Recognition of two β-strands in a Perkinsela protein by a minibinder

The surface covered by the binder consists mainly of two β-strands, one at the target's N-terminus and one further along the chain, together with the loops and short helical stretches around them. The target is an endonuclease/exonuclease/phosphatase from Perkinsela sp. CCAP 1560/4, possibly a single domain of it, and the binder has 90 residues. All structures and binding outcomes described here come from computation, and none has been measured.

Target sequence: MRLLIHVSNVLGFSPGKKISLLHKAKMLALDVVLLQELHVTEDEASRLAIPGFHCFAVARDAKGGGVAVLVRDALQCSLTSQSVSEVVEHTTVCVKVGGELYFTSAYFPCGHKVSAAALSRLSQDNRRTNIIGADTNCHHEDWDRYVAPNPGWTYVSASTRRIRS

Starting binder sequence: EEEFEEAFEEFLEEFLEAFEELLEEEEENEDEPVIVIPLSPLIKEFTPEFDYDEETGKLTLISATATDASGSESLSISGGKRNWSLTRSR

Predicted structure:
Amino acid sequence: MRLLIHVSNVLGFSPGKKISLLHKAKMLALDVVLLQELHVTEDEASRLAIPGFHCFAVARDAKGGGVAVLVRDALQCSLTSQSVSEVVEHTTVCVKVGGELYFTSAYFPCGHKVSAAALSRLSQDNRRTNIIGADTNCHHEDWDRYVAPNPGWTYVSASTRRIRS
Amino acid sequence: EEEFEEAFEEFLEEFLEAFEELLEEEEENEDEPVIVIPLSPLIKEFTPEFDYDEETGKLTLISATATDASGSESLSISGGKRNWSLTRSR
């Protein structure tokens, strides 16, 4: 089956940007949307509603941050985990499409390095494919390639690119 | 615009390389891969399209599009692992 994923740093999820996202979702037939920098209050995140999507969002306040996962309403999904801390904000949703796929939207505030521990917390079940849309606002060399606690867990780091042949 | 194209090509090269590494390791490991899509100051939107095999649980990248910070330029790839074609649009 086809899966179309959209990852976007919205830098304030205003009513106009919600309308624009809804248009894009319809024209492209988006299945899952991973959003960062909503800039909404905790209450606004808990009430986030986008027609045609299941919405899972967390935020601390409207001054910065805020992340969401939107899943097309025809897909079965459930919330797996959420967090808001000074080093990472995340929400993770399990989507059932034959098997189970895990989608995470994450935001790493400026001035914090992305650590193996933070990435490990975002990948709660390495026996299933995990897709993490992230906004780091960090220098790309702050990303390192890590080996997860479980064999075969790997992620991409821009700071550790290897020459392939 | 030139900075955006260079950033996208670098991001894409690492993204596709990670897919190649995951495919090679998967035959020896029981765990599934973790795919990380890191947005940056130059790349504010990224839209990968996958084919998902429900029987095997495998994702195959079909195409991807990135949009710059201003939203005025997009770069896309399509065509598959050996013959990825880069397309610029507005």

At the outset, the binder's first strand pairs with target N130 to A134, and its second runs along target M1 to N9. Its first helix lies against target T154, V156 and R161. Substitutions are always in the binder, and each round is compared with the parent sequence, the best design up to that point.

Round 1 makes D31Q and E32N in the loop before the first strand. D31 rests on target N126, while E32 shares a backbone hydrogen bond with it and lies against target R127 and R128. The variant ranks about level with the parent sequence and is set aside. Q31 only grazes target G152, and N32 hydrogen-bonds to the backbone of target R127, so the acidic side chains appear replaceable.

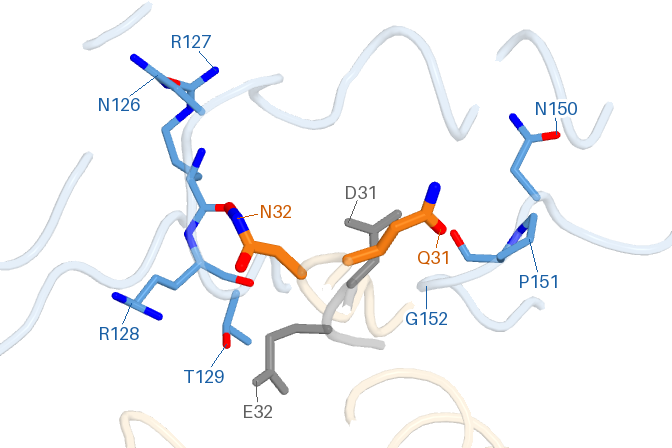
D31Q and E32N near target N126, R127, R128 and G152, with old side chains in gray, new ones in orange and target residues in blue. Here and below, any dashes link polar atoms that lie close in one sampled model; the text follows the consensus of the predictions, so the two can differ.

Round 2 combines E13D and L22N in the helix with N29S in the loop. Of the original residues, only L22 has a steady partner, target T154. Predicted affinity is essentially unchanged. The binder shifts and N22 settles against target Y155, which suggests that this contact does not require a hydrophobic side chain.

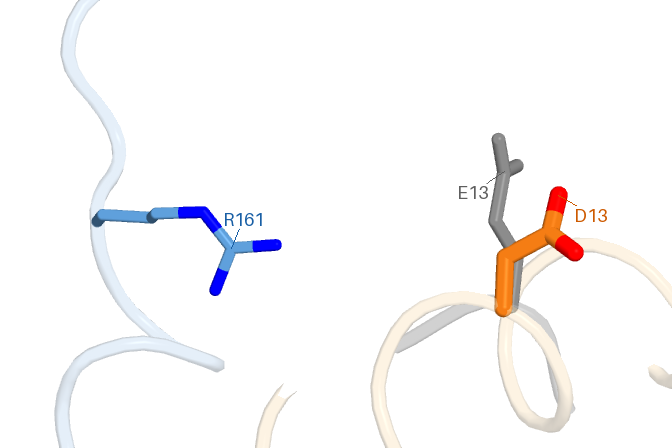
E13D shown with target R161.

Round 3 introduces E32I, E45Q and F50L. E32 holds the target loop at N126 to R128. In the second strand, E45 forms a salt bridge with target K24 and a hydrogen bond to target S8, and F50 pairs with target L3 while touching target I5. The design scores alongside its parent. I32 spreads over target N126 to T129, L50 keeps the contacts of phenylalanine, and Q45 loses the salt bridge and hydrogen bond. Either those polar interactions contribute little or new packing offsets their loss.

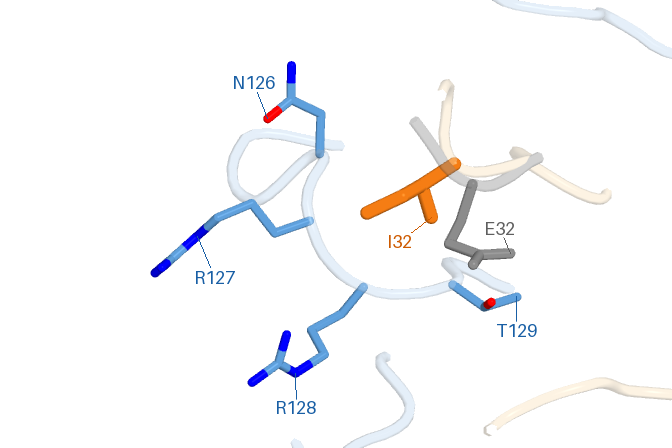
E32I beside target N126, R127, R128 and T129.

Round 4 tests V34I and T47S, one in each pairing strand. V34 sits against target N130, I132 and W153, and T47 touches target L4 and H6, hydrogen-bonding to the histidine. No appreciable change in affinity is expected. The longer I34 also reaches target S123, while S47 retains the hydrogen bond but gives up the packing, a possibly even exchange.

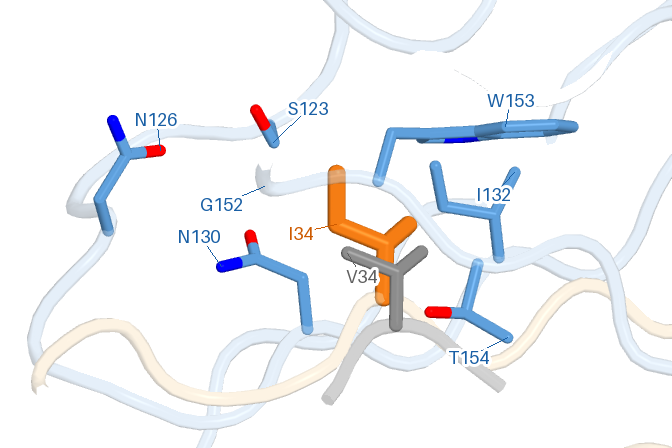
V34I among target S123, N130, I132 and W153.

Round 5 makes E14A, S72G and I77V. The helix residue E14 forms a salt bridge with target R161, and the other two have no lasting target contact. The ranking hardly moves. The binder repositions, with A14 brushing target W143 and binder F11 settling on the same ring. The salt bridge seems dispensable in this arrangement.

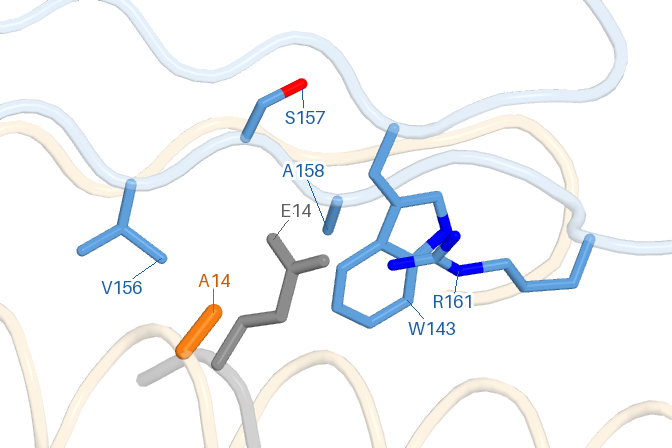
E14A near target W143, V156 and R161.

Round 6 brings E13F, A18M and L39M. E13 has no regular partner, and A18 meets target V156. L39, at the end of the first strand, lies on target V7, S8 and N9 and shares a backbone hydrogen bond with target A134. The variant is comparable to the parent by the score. M18 contacts target T154 in a shifted complex. M39 lets go of target N9 but keeps the other contacts, probably because a flexible chain can fit the space that leucine fills.

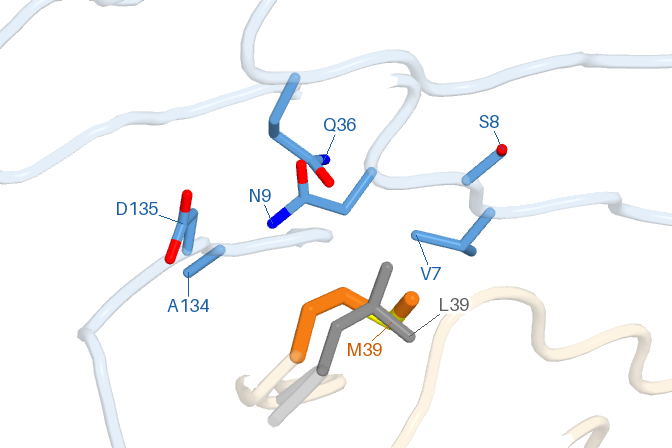
L39M beside target V7, S8, N9 and A134.

Round 7 places K44E, F50P and D51N in the second strand. K44 and F50 make backbone hydrogen bonds with target N9 and L3, respectively, and D51 just reaches target M1. This design ranks far lower, and the starting design remains the parent. No reliable bound arrangement emerges. Proline lacks an amide hydrogen and restricts the backbone, so it may disrupt pairing where leucine was tolerated, although the charge reversal at 44 and D51N cannot be excluded.

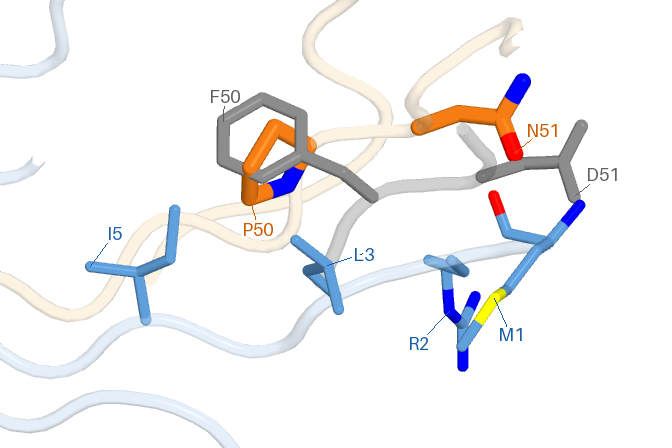
F50P and D51N alongside target M1, R2, L3 and I5.

Round 8 joins E17R and E21N, at helix positions without steady target partners, to T47G, which removes the side chain that engages target L4 and H6. Binding is predicted to stay much the same. G47 makes only glancing contact with target I5 and H6. As with serine, the result suggests that the threonine contributes modestly at most.

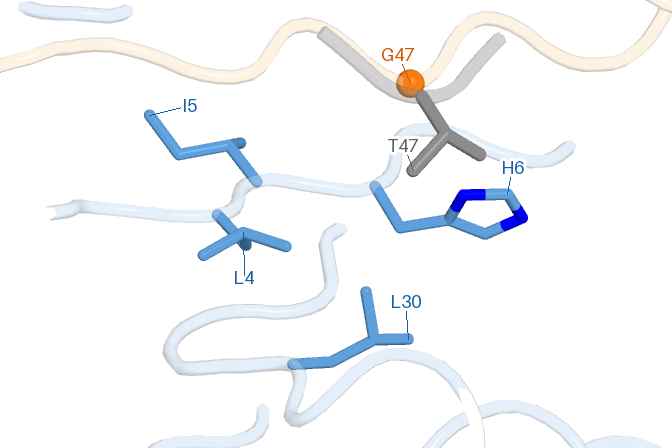
T47G opposite target L4, I5 and H6.

Round 9 makes P33I and F46L. Both are strand residues that bond through the backbone, P33 to target N130 and F46 to target V7. The pair is expected to enhance affinity, and the variant becomes the parent sequence. Both bonds persist, and I33 adds contact with target T129. As the complex adjusts, binder I37 meets target I131 and binder E32 turns toward target S123. Better seating of the strands may explain the gain, but neither substitution can be credited alone.

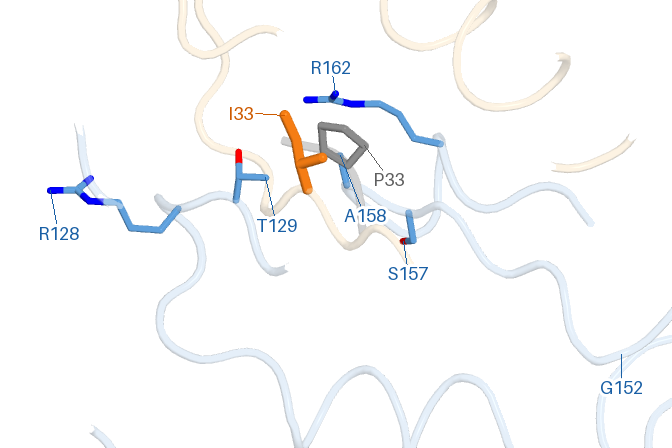
P33I shown with target R128 and T129.

Round 10 tries F19L and E32L. F19, in the helix, has no persistent target contact, while E32 now hydrogen-bonds to target S123. The variant is predicted to bind more tightly, and both substitutions are carried forward. L19 barely reaches target V156, and L32 only skims target S123, N126, R128 and N130. These light contacts do not explain the gain, though a shift of the binder gives its L39 a backbone hydrogen bond to target T136.

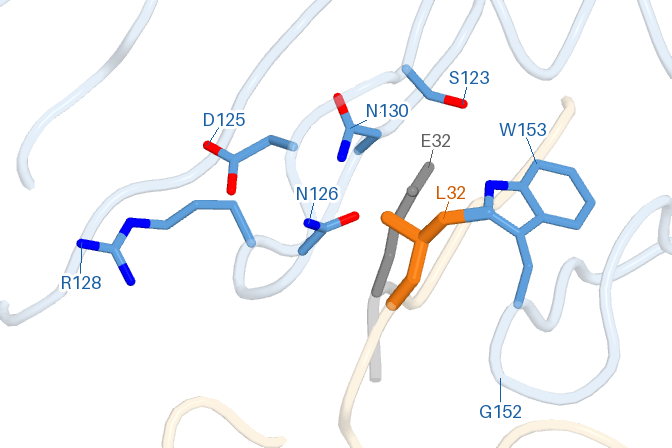
E32L near target S123, N126, R128 and N130.

Round 11 pairs F15R in the helix with E49D in the second strand. F15 makes no steady target contact, whereas E49 forms a salt bridge with target R2 and touches target R2 and L4. The design scores far below the parent and is discarded. D49 keeps the salt bridge and the contact with target L4, and R15 grazes target S157, so the contacts offer little explanation. F15 may support the binder's own core, where a charge would be costly, but the two substitutions are not separated.

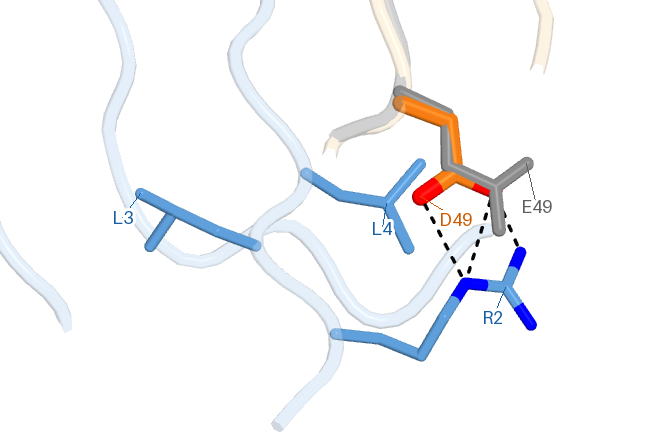
E49D beside target R2, L3 and L4.

Round 12 makes I33P and L46V, at residues whose backbones pair with target N130 and V7. The result is on a par with the parent sequence, which is retained. V46 preserves its pairing. The restored P33 scarcely meets target N130, but binder L32 gains a backbone bond to target N126. Isoleucine at 33 thus appears unnecessary in this background, perhaps because the adjoining loop compensates.

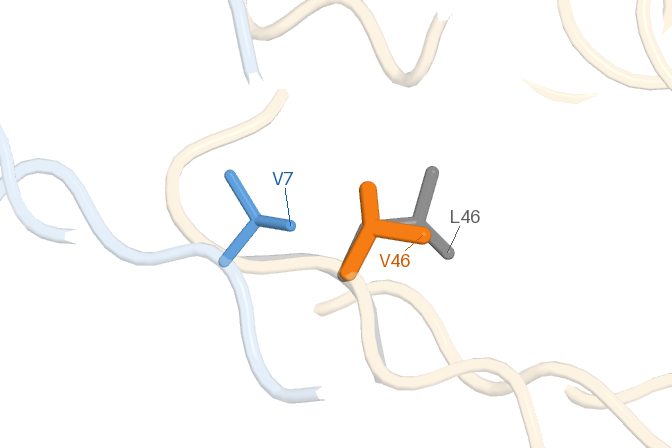
L46V opposite target V7.

Round 13 introduces E25Y in the loop and P38A in the first strand. E25 lightly touches target R161, and P38 lightly touches target A134. The variant is inferior by the score and is dropped. Y25 finds no stable partner, and A38 rests on target W143. Despite new contacts at binder V36, the shifted complex loses those between binder I37 and target I131 and between binder L39 and target T136. The proline may help to shape this strand, though E25Y could also be responsible.

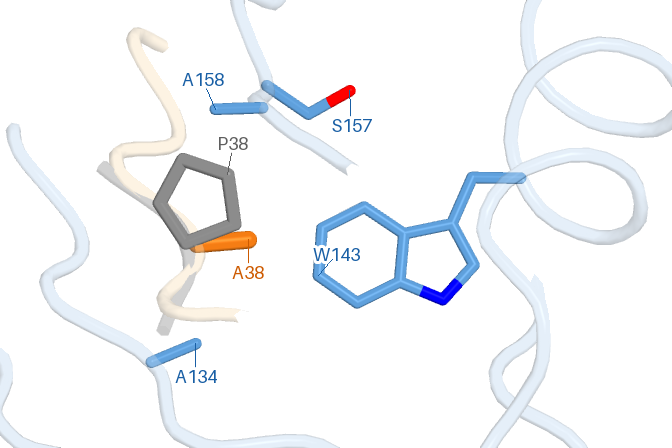
P38A near target A134 and W143.

Round 14 tests L22R and L39F. L22 now lies against target R161. L39 contacts target V7, S8, N9 and D135, with backbone hydrogen bonds to target A134 and T136. The design is predicted to bind much more weakly and is not kept. R22 hydrogen-bonds to target T154. F39 extends to target Q36 but loses its backbone bonds, and binder I37 leaves target V7 and I131. A rigid ring may pry the strand away where methionine could adapt, although placing arginine near target R161 may also be unfavorable.

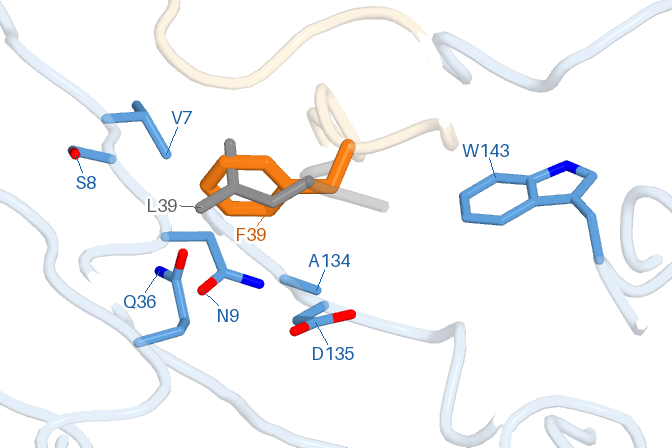
L39F among target V7, S8, N9, Q36, A134 and D135.

Round 15 combines L32N and V34Y. L32 sits loosely by the target loop around N126, and V34 touches target I132. The variant ranks neither clearly higher nor lower, so the parent stands. N32 hydrogen-bonds to the backbone of target Q124, N126 and R128, and Y34 adds packing and a bond to the backbone of target Q124. Binder L39 loses its bond to target T136, which may cancel these additions.

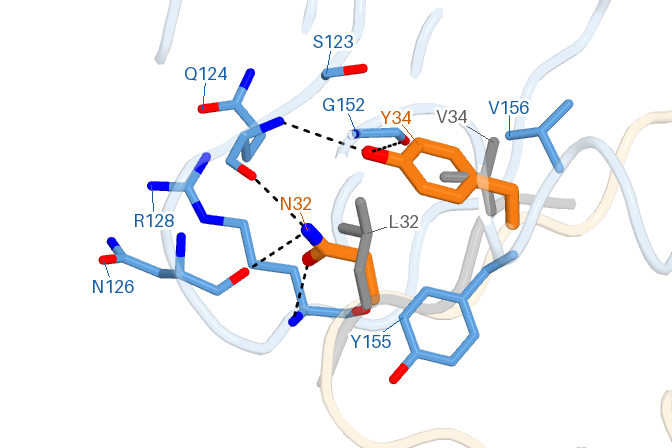
V34Y and L32N near target S123, Q124, N126 and R128.

Round 16 makes L32N together with F50M and E54R. L32 has only light contacts, F50 pairs with target L3 and touches target I5, and the loop residue E54 rests on target M1 and V97. The design is superior by the score and becomes the parent sequence. N32 bonds to the backbone of target S123, Q124 and N126. M50 keeps its pairing but leaves target I5, and R54 retains the partners of glutamate. Binder E45 and Y52 regain hydrogen bonds to target S8 and G99. An amide suits an exposed loop backbone, but asparagine at 32 brought no net gain in rounds 1 and 15, so the benefit may depend on the combination.

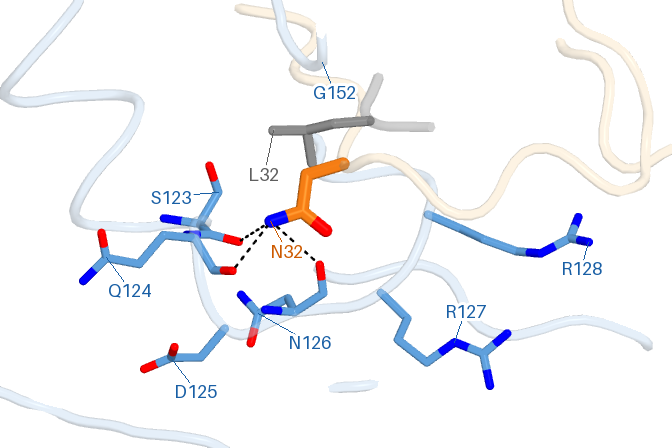
L32N beside target S123, Q124 and N126.

Round 17 tries L42E, P48L and R54P. L42, in the loop between the pairing strands, has no steady partner. P48 pairs with and lies against target I5, and R54 touches target M1 and V97. Expected affinity is about the same, and the parent is kept. L48 maintains the backbone bond, binder M50 takes over the packing on target I5, and P54 moves to target G98. The arginine's contacts therefore seem inessential.

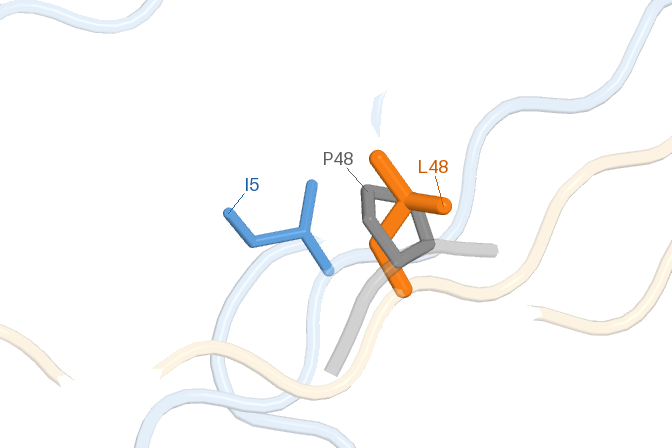
P48L opposite target I5.

The best design overall comes from round 16. It carries F19L, E32N, P33I, F46L, F50M and E54R relative to the start, ranks far higher than that design, and has a confidently modelled interface.

Final binder sequence: EEEFEEAFEEFLEEFLEALEELLEEEEENEDNIVIVIPLSPLIKELTPEMDYDRETGKLTLISATATDASGSESLSISGGKRNWSLTRSR

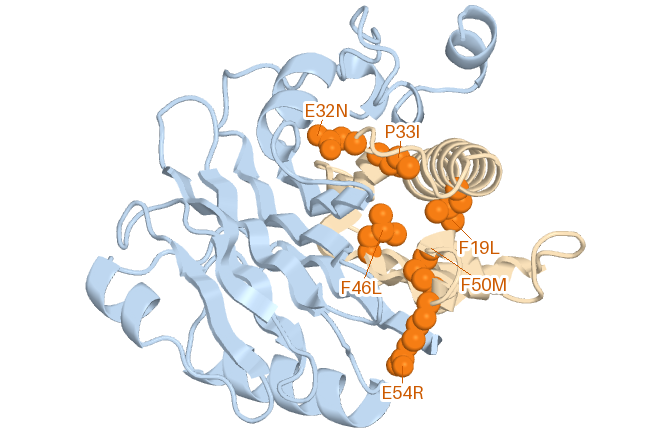
The whole final complex, with the target in pale blue, the binder in pale orange and side chains that differ from the start as orange spheres.

For this target, the predictions favor a binder that preserves backbone pairing along both strands. Binder I33, I35, I37 and L39 bond to the stretch from target R128 to A134, while binder K44, L46, P48, M50 and Y52 follow target N9 back to M1. Aliphatic side chains at binder 37 and 39 cover the area around target V7, with leucine or methionine suitable at 39, and binder Y52 covers target M1, V97 and L101. Leucine or valine serves at binder 46, and methionine, leucine or phenylalanine at 50. Asparagine at binder 32 can engage the loop around target Q124, though its value appears to depend on context. Acids at binder 45 and 49 complement target K24 and R2, but the former seems optional, and binder 34 and 47 tolerate a range of sizes.

The substitutions most worth avoiding are proline at binder 50, an aromatic ring at 39 and a charge at 15, followed by loss of the proline at 38. Each is inferred from a round with several changes, so these remain cautions. Across the series, the predictions appear to favor well-seated strands over a mere increase in side-chain contact.